The target is integration host factor subunit alpha, from Eubacteriales.

Target sequence: MKKSEFAAMVAERAGIRKKDAEYIVDLTFRCLSDALAQGERVSVSGFGVFETRERAARTGRVPSTGEQIEIPAAQVPVFKPAKQLKEKVNPS

Starting binder sequence: SETIEKLVKLLEDNGLDGLAKELKEAAAKGDVAKIASVIINTIMEFLSSGNSKGLKELIDILREAENS

Predicted structure:
């Protein structure tokens, strides 16, 4: 499903124009991206929490040679689904 | 700011007083990321409740702010 198809679904469900749904979908992901880039948590009730976490530097191995290499620390975006979302995906 | 005042009023008019309080607090601190979080939660609330009027008003407020 592409973003435009998702926006069409949002427009139909919300009773708004597709142009307006495209705007709000785009704005949502822009705001979410900017917040995560700043290290902020975004908690969406009934859906989950978006946040960034630091992954510590570690050693790894090149698969072809077995050579040890350093993997630097990084900021990693993560999503923690809420219970309601987990249940919607796997209903009883 | 005028945009924040309009958003607070929209939230209060739709019974979303918790989000309105969060928005006021975030705006007072200049916490742009928290303001974004409130907007996202407002969208999700209006979608889940089928509040198309609230969504249209929200969109109008935000588009107006982008054009100023």
């Amino acid at each position: 499903m592409k973003k435009s198809e998702f926006a069409a679904m949002v427009a139909e469900r919300a009773g708004i124009r597709k142009k307006d749904a495209e705007y709000i979908v785009d704005l949502t992901f822009r705001c979410l991206s900017d917040a995560l880039a700043q290290g902020e948590r975004v908690s969406v009730s009934g859906f989950g929490v978006f946040e960034t976490r630091e992954r510590a530097a570690r050693t790894g191995r090149v698969p072809s040679t077995g050579e040890q290499i350093e993997i630097p620390a990084a900021q990693v975006p993560v999503f923690k689904p809420a219970k309601q979302l987990k249940e919607k995906v796997n209903p009883s | 700011s005028e945009t924040i005042e309009k958003l607070v009023k929209l939230l209060e008019d739709n019974g979303l007083d918790g989000l309105a309080k969060e928005l006021k607090e975030a705006a007072a601190k200049g916490d742009v990321a928290k303001i974004a979080s409130v907007i996202i939660n407002t969208i999700m609330e209006f979608l889940s409740s089928g509040n198309s009027k609230g969504l249209k008003e929200l969109i109008d407020i935000l588009r107006e702010a982008e054009n100023s």

Every structure and every change in binding described here is computed rather than measured.

The binder with S68→Q is predicted to match the running best, which at this point is the starting design. Position 68 is the binder's last residue, in a loop, and neither serine nor the longer glutamine keeps a steady contact with the target. Serine stays.

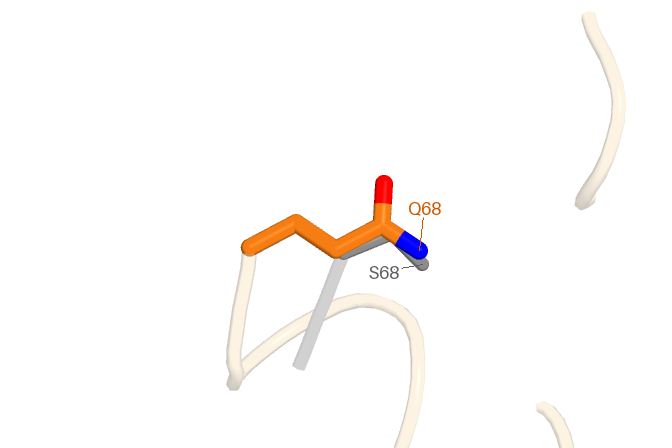
S68→Q, with no target residue near enough to draw; in the close-ups, old side chains are gray, new ones orange and target residues blue. Here and below, any dashes link polar atoms that lie close in one sampled model; the description keeps to bonds found in a majority of the models.

On this prediction, I40→A/E66→L would make binding far weaker. The binder's I40, in helix 3, lies against the target's T28, C31 and L32. Its E66, in helix 4, packs against and hydrogen-bonds to the target's Y23 and forms a salt bridge with R30. Alanine removes most of a hydrophobic side chain, and leucine can make neither polar bond. The variant has no reliable modelled pose, and either loss could be responsible. Both substitutions are dropped.

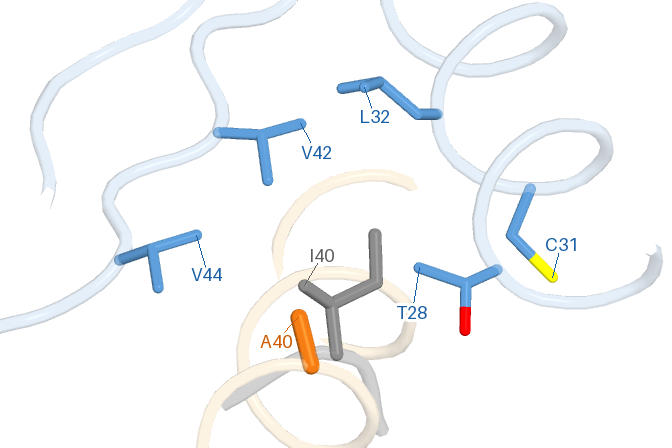
I40→A beside the target's T28, C31, L32, V42 and V44.

With I40→A/K56→S/D60→K, the predicted affinity for the target falls. Besides shortening I40, this variant trims the binder's K56, which rests on the target's I16, and reverses the charge at position 60, which has no lasting contact. Again the binder cannot be placed with confidence. The shared I40→A is a reasonable suspect, but neither variant tests it alone. The starting design remains the running best.

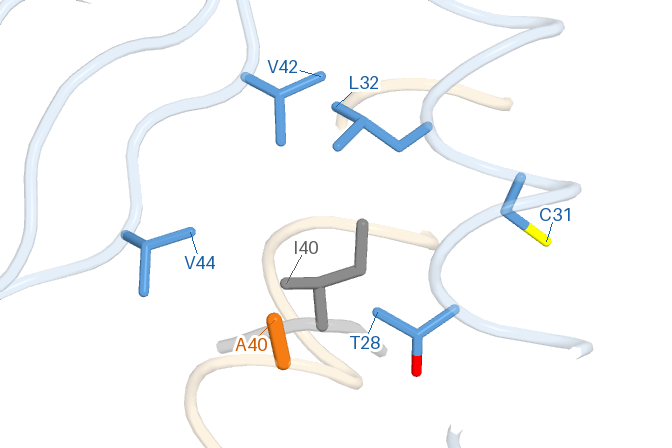
I40→A, with target residues T28, C31, L32, V42 and V44 around it.

For the A36→S/I59→V variant, the computed verdict is an improved binder. Serine at 36, in helix 3, touches the target's C31 as alanine did, and valine at 59, in helix 4, keeps isoleucine's contacts with the target's D20, Y23 and I24. The gains appear elsewhere: the binder's I39 now meets the target's L27, and its L55 meets I24. Perhaps the helices settle more closely, though neither substitution can be credited separately. Both are carried forward.

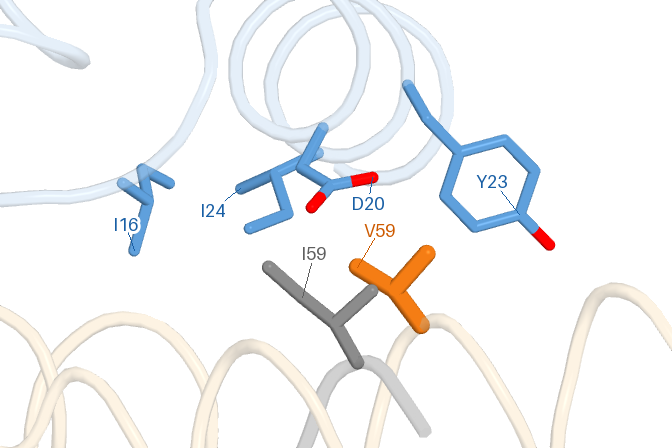
I59→V among the target's I16, D20, Y23 and I24.

The thing to know about I40→T is that it is predicted to weaken the interaction. In the running best, the binder's I40 touches the target's C31, L32 and V42. Threonine retains only V42, and the binder's A33 also loses touch with the target's E40. Threonine is branched like isoleucine but smaller and more polar, so it probably fills this hydrophobic patch poorly. Isoleucine is kept.

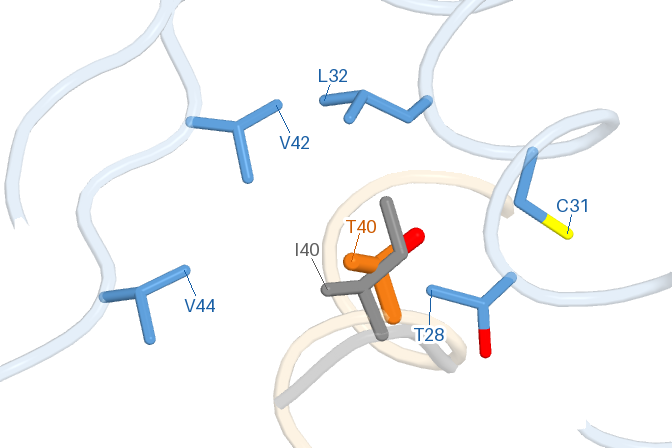
I40→T facing the target's T28, C31, L32, V42 and V44.

The L62→M substitution enhances the modelled affinity. In the running best, this leucine of helix 4 contacts only the target's Y23, whereas methionine reaches both Y23 and L27. A longer, flexible, nonpolar side chain seems well suited to spanning the aromatic ring and the leucine one helical turn away. This variant becomes the running best.

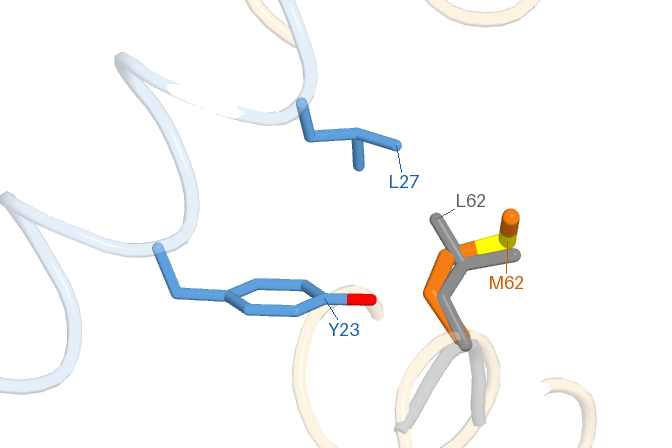
L62→M next to the target's Y23 and L27.

The binder with I43→M/L55→I is expected to underperform the running best by a wide margin. The binder's I43, in helix 3, sits on the target's I24 and L27, while its L55, in helix 4, sits on I16 and I24. Both replacements are still hydrophobic, yet no dependable pose emerges. Shape may therefore matter around the target's I24, since one substitution removes a branch and the other moves one. Their effects cannot be separated, and neither is kept.

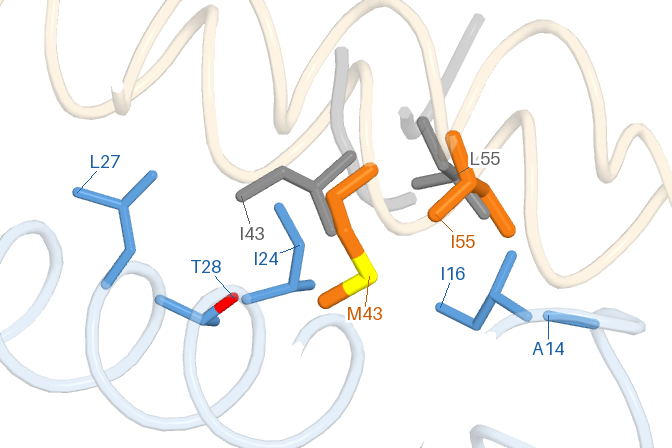
I43→M/L55→I with the target's A14, I16, I24, L27 and T28.

On this prediction, S37→Y/I43→V would make binding weaker. The binder's S37, in helix 3, only grazes the target's E40 and V42, and tyrosine makes a fuller contact with V42. Valine at 43, however, keeps the target's I24 and loses L27. That loss may outweigh the new contact, although the bulky tyrosine could carry a cost of its own. The running best is unchanged.

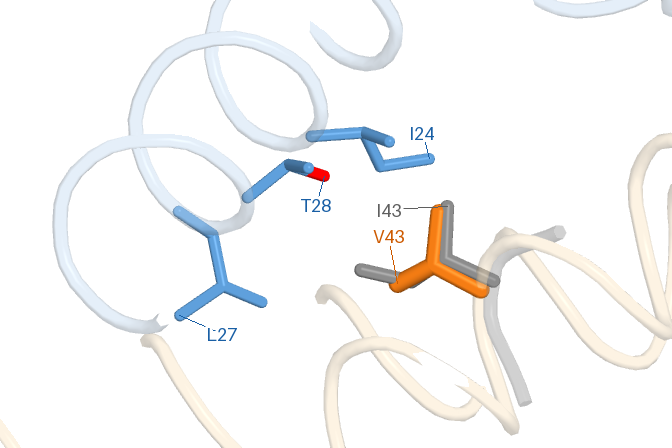
I43→V near the target's I24, L27 and T28.

With M62→R, the computed affinity drops. Arginine touches the same target residues as methionine, Y23 and L27, so the contacts alone do not explain the result. A plausible inference is that it brings a charge to a largely nonpolar spot without gaining a salt bridge in return. Methionine stays.

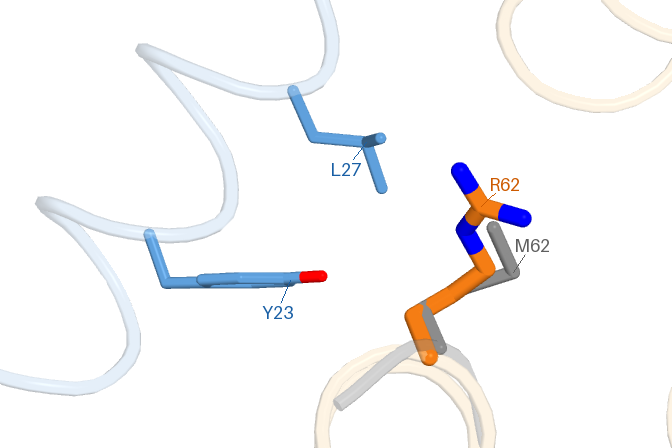
M62→R against the target's Y23 and L27.

For S36→M/I39→L, the predicted verdict is an impaired binder. Methionine at 36 contacts the target's C31, as serine does, and gains no new partner for its extra length. The binder's I39, also in helix 3, bridges the target's L27 and C31, but leucine reaches only C31. Crowding at 36 or the lost L27 contact could each account for the decline, and both substitutions are set aside.

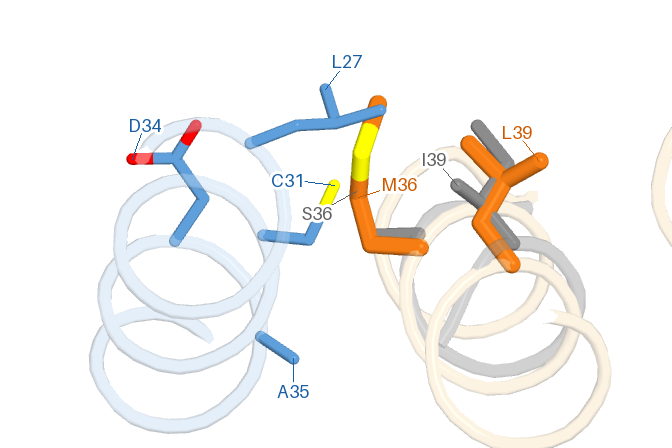
S36→M/I39→L alongside the target's L27, C31, D34 and A35.

The thing to know about S36→T is that it weakens the modelled interaction. Threonine still touches the target's C31, and the binder's N41 gains a hydrogen bond to the backbone of the target's S45. But the binder's I39 loses the target's L27, and its I40 loses C31 and V42. The added methyl group seems to shift helix 3 at the expense of its neighbours' packing, which suggests that position 36 has little room. Serine is retained.

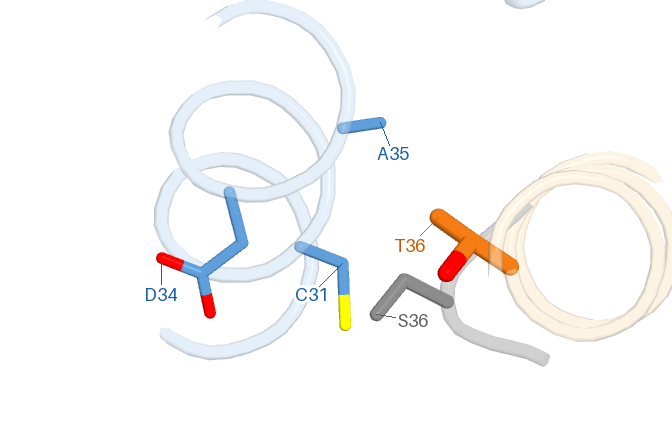
S36→T beside the target's C31, D34 and A35.

The A33→N substitution reduces the predicted affinity. The binder's A33, in helix 3, lies against the target's Q38 and E40, and asparagine touches the same residues, so the contacts offer no clear explanation. It may be that a larger polar group is awkward here when it finds no hydrogen bond to the target. It is not adopted.

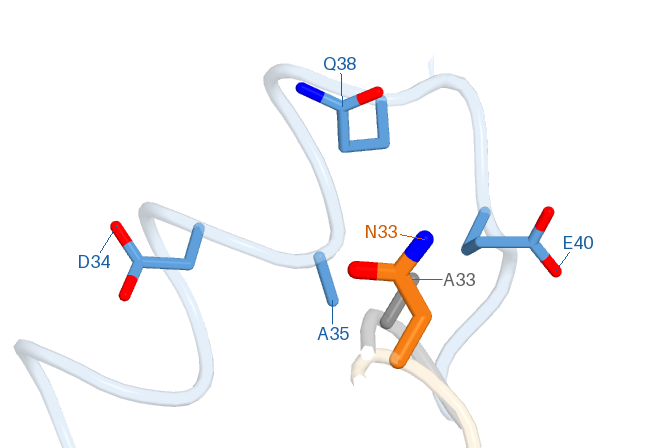
A33→N with the target's D34, A35, Q38 and E40.

The binder with A33→G/D60→A is predicted to outbind the running best. Glycine at 33 only brushes the target's A35, Q38 and E40, and position 60, in helix 4, has no steady contact before or after. Meanwhile the binder's S36 gains the target's A35, and its K56 comes to rest on I16. Removing the side chain at 33 may allow a closer approach, which would fit the asparagine result, but losing the charge at 60 could also contribute. Both are carried forward.

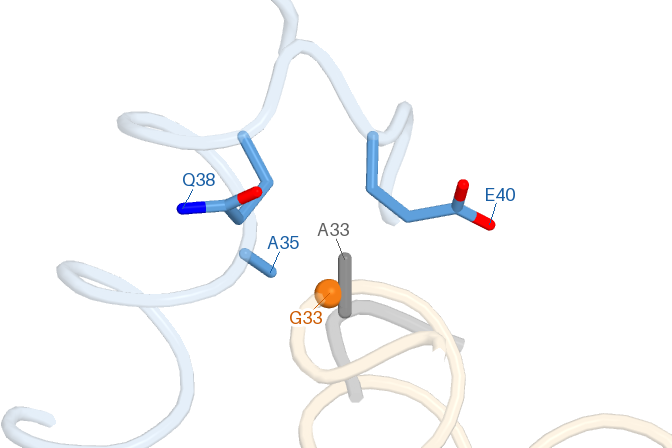
A33→G near the target's A35, Q38 and E40.

On this prediction, N41→H would make binding stronger. In the running best, the binder's N41, in helix 3, hardly reaches the target's S43, a strand residue. Histidine hydrogen-bonds to the S43 backbone, restoring a link that asparagine made in the starting design. Its ring may hold a polar nitrogen in a better position. The gain comes even though the binder's D31 now lies near the target's E40, a like charge. Histidine joins the running best.

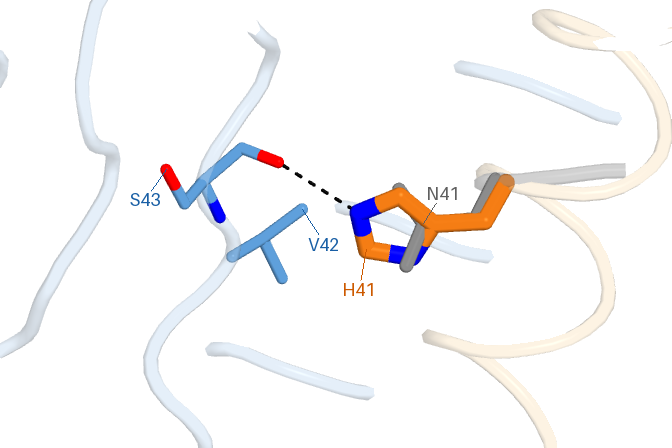
N41→H beside the target's V42 and S43.

With V38→I/M44→L/E66→D, the expected affinity rises. Binder position 38 has no steady target contact with either residue. At 44, in helix 3, methionine only skims the target's T28 and V44, whereas leucine packs against V44. Aspartate at 66 gives up glutamate's packing on the target's Y23 but keeps the hydrogen bond to it and the salt bridge with R30. In addition, the backbone of the binder's M62 now hydrogen-bonds to Y23, and its R63 to the backbone of the target's K19. The shorter acid may draw helix 4 closer, but the gain belongs to the set, and all three are kept.

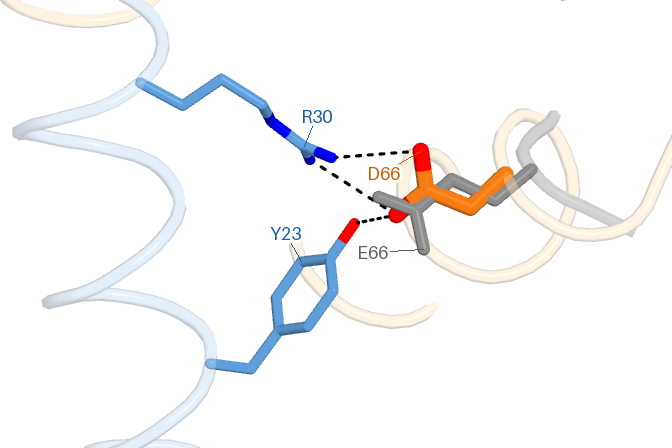
E66→D facing the target's Y23 and R30.

For I40→Y, the computed verdict is a severely impaired binder. Tyrosine keeps the target's L32 and V42 and adds T28 and V44, but loses C31. The binder's I43 gains the target's T28, while its I39 loses L27 and its K34 loses a salt bridge with E40. The ring is probably too large for this site and displaces helix 3, so touching new residues does not mean fitting better. Isoleucine stays.

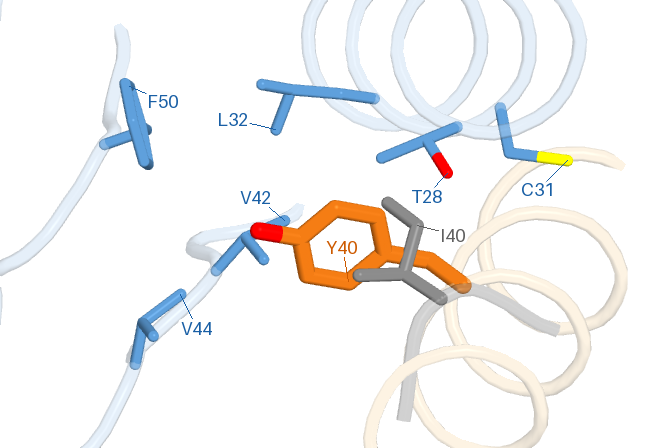
I40→Y among the target's T28, C31, L32, V42, V44 and F50.

The thing to know about K34→Y is that it is predicted to weaken the interaction. The binder's K34, in helix 3, both lies against the target's E40 and forms a salt bridge with it. Tyrosine preserves the packing but has no positive charge, and the lost salt bridge is the likely cost. Lysine is kept.

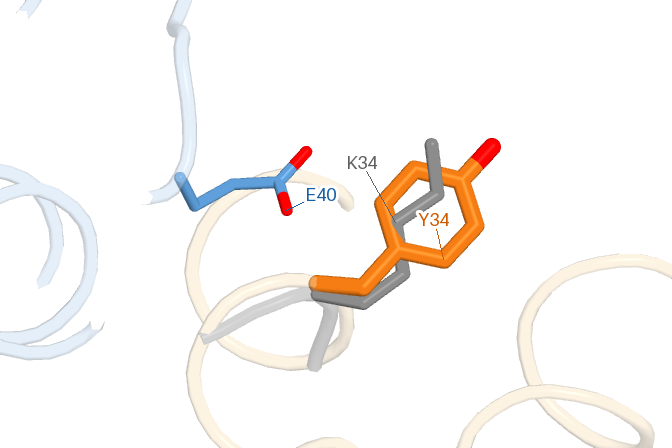
K34→Y next to the target's E40.

The best design overall carries A33→G/A36→S/V38→I/N41→H/M44→L/I59→V/D60→A/L62→M/E66→D. It is predicted to bind far better than the starting design, and its interface is modelled with confidence.

Final binder sequence: SETIEKLVKLLEDNGLDGLAKELKEAAAKGDVGKISSIIIHTILEFLSSGNSKGLKELVAIMREADNS

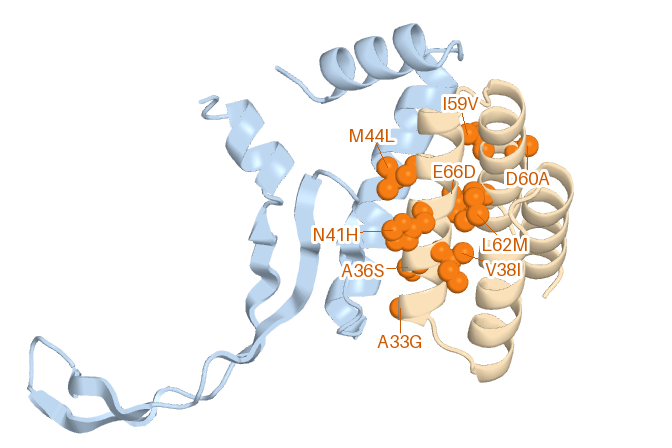
The whole final complex, with the target pale blue, the binder pale orange and the side chains that differ from the start as orange spheres.

Against this target, the predictions favor a closely fitted hydrophobic core on binder helices 3 and 4. Position 40 is best served by isoleucine against the target's C31, L32 and V42, with both the smaller threonine and the larger tyrosine doing worse. Methionine at 62 spans the target's Y23 and L27. The binder's I39 and I43 also cover L27, its L55 and V59 cover I24, and its L44 meets the target's V44, although these positions were changed only in combination. Small residues are favored at 33 and 36, where the binder passes close to the target's A35.

Around that core, the predictions favor polar groups with definite partners: the binder's K34 with the target's E40, R63 with D20, and an acid at 66 with Y23 and R30. Histidine is preferred at 41, near the target's strand, although its hydrogen bond to S43 is not evident in the final model. They disfavor extra bulk at 33, 36 or 40, a positive charge at 62 and loss of the charge at 34. Even swaps between similar hydrophobic residues call for care where they disturb packing on the target's I24 and L27.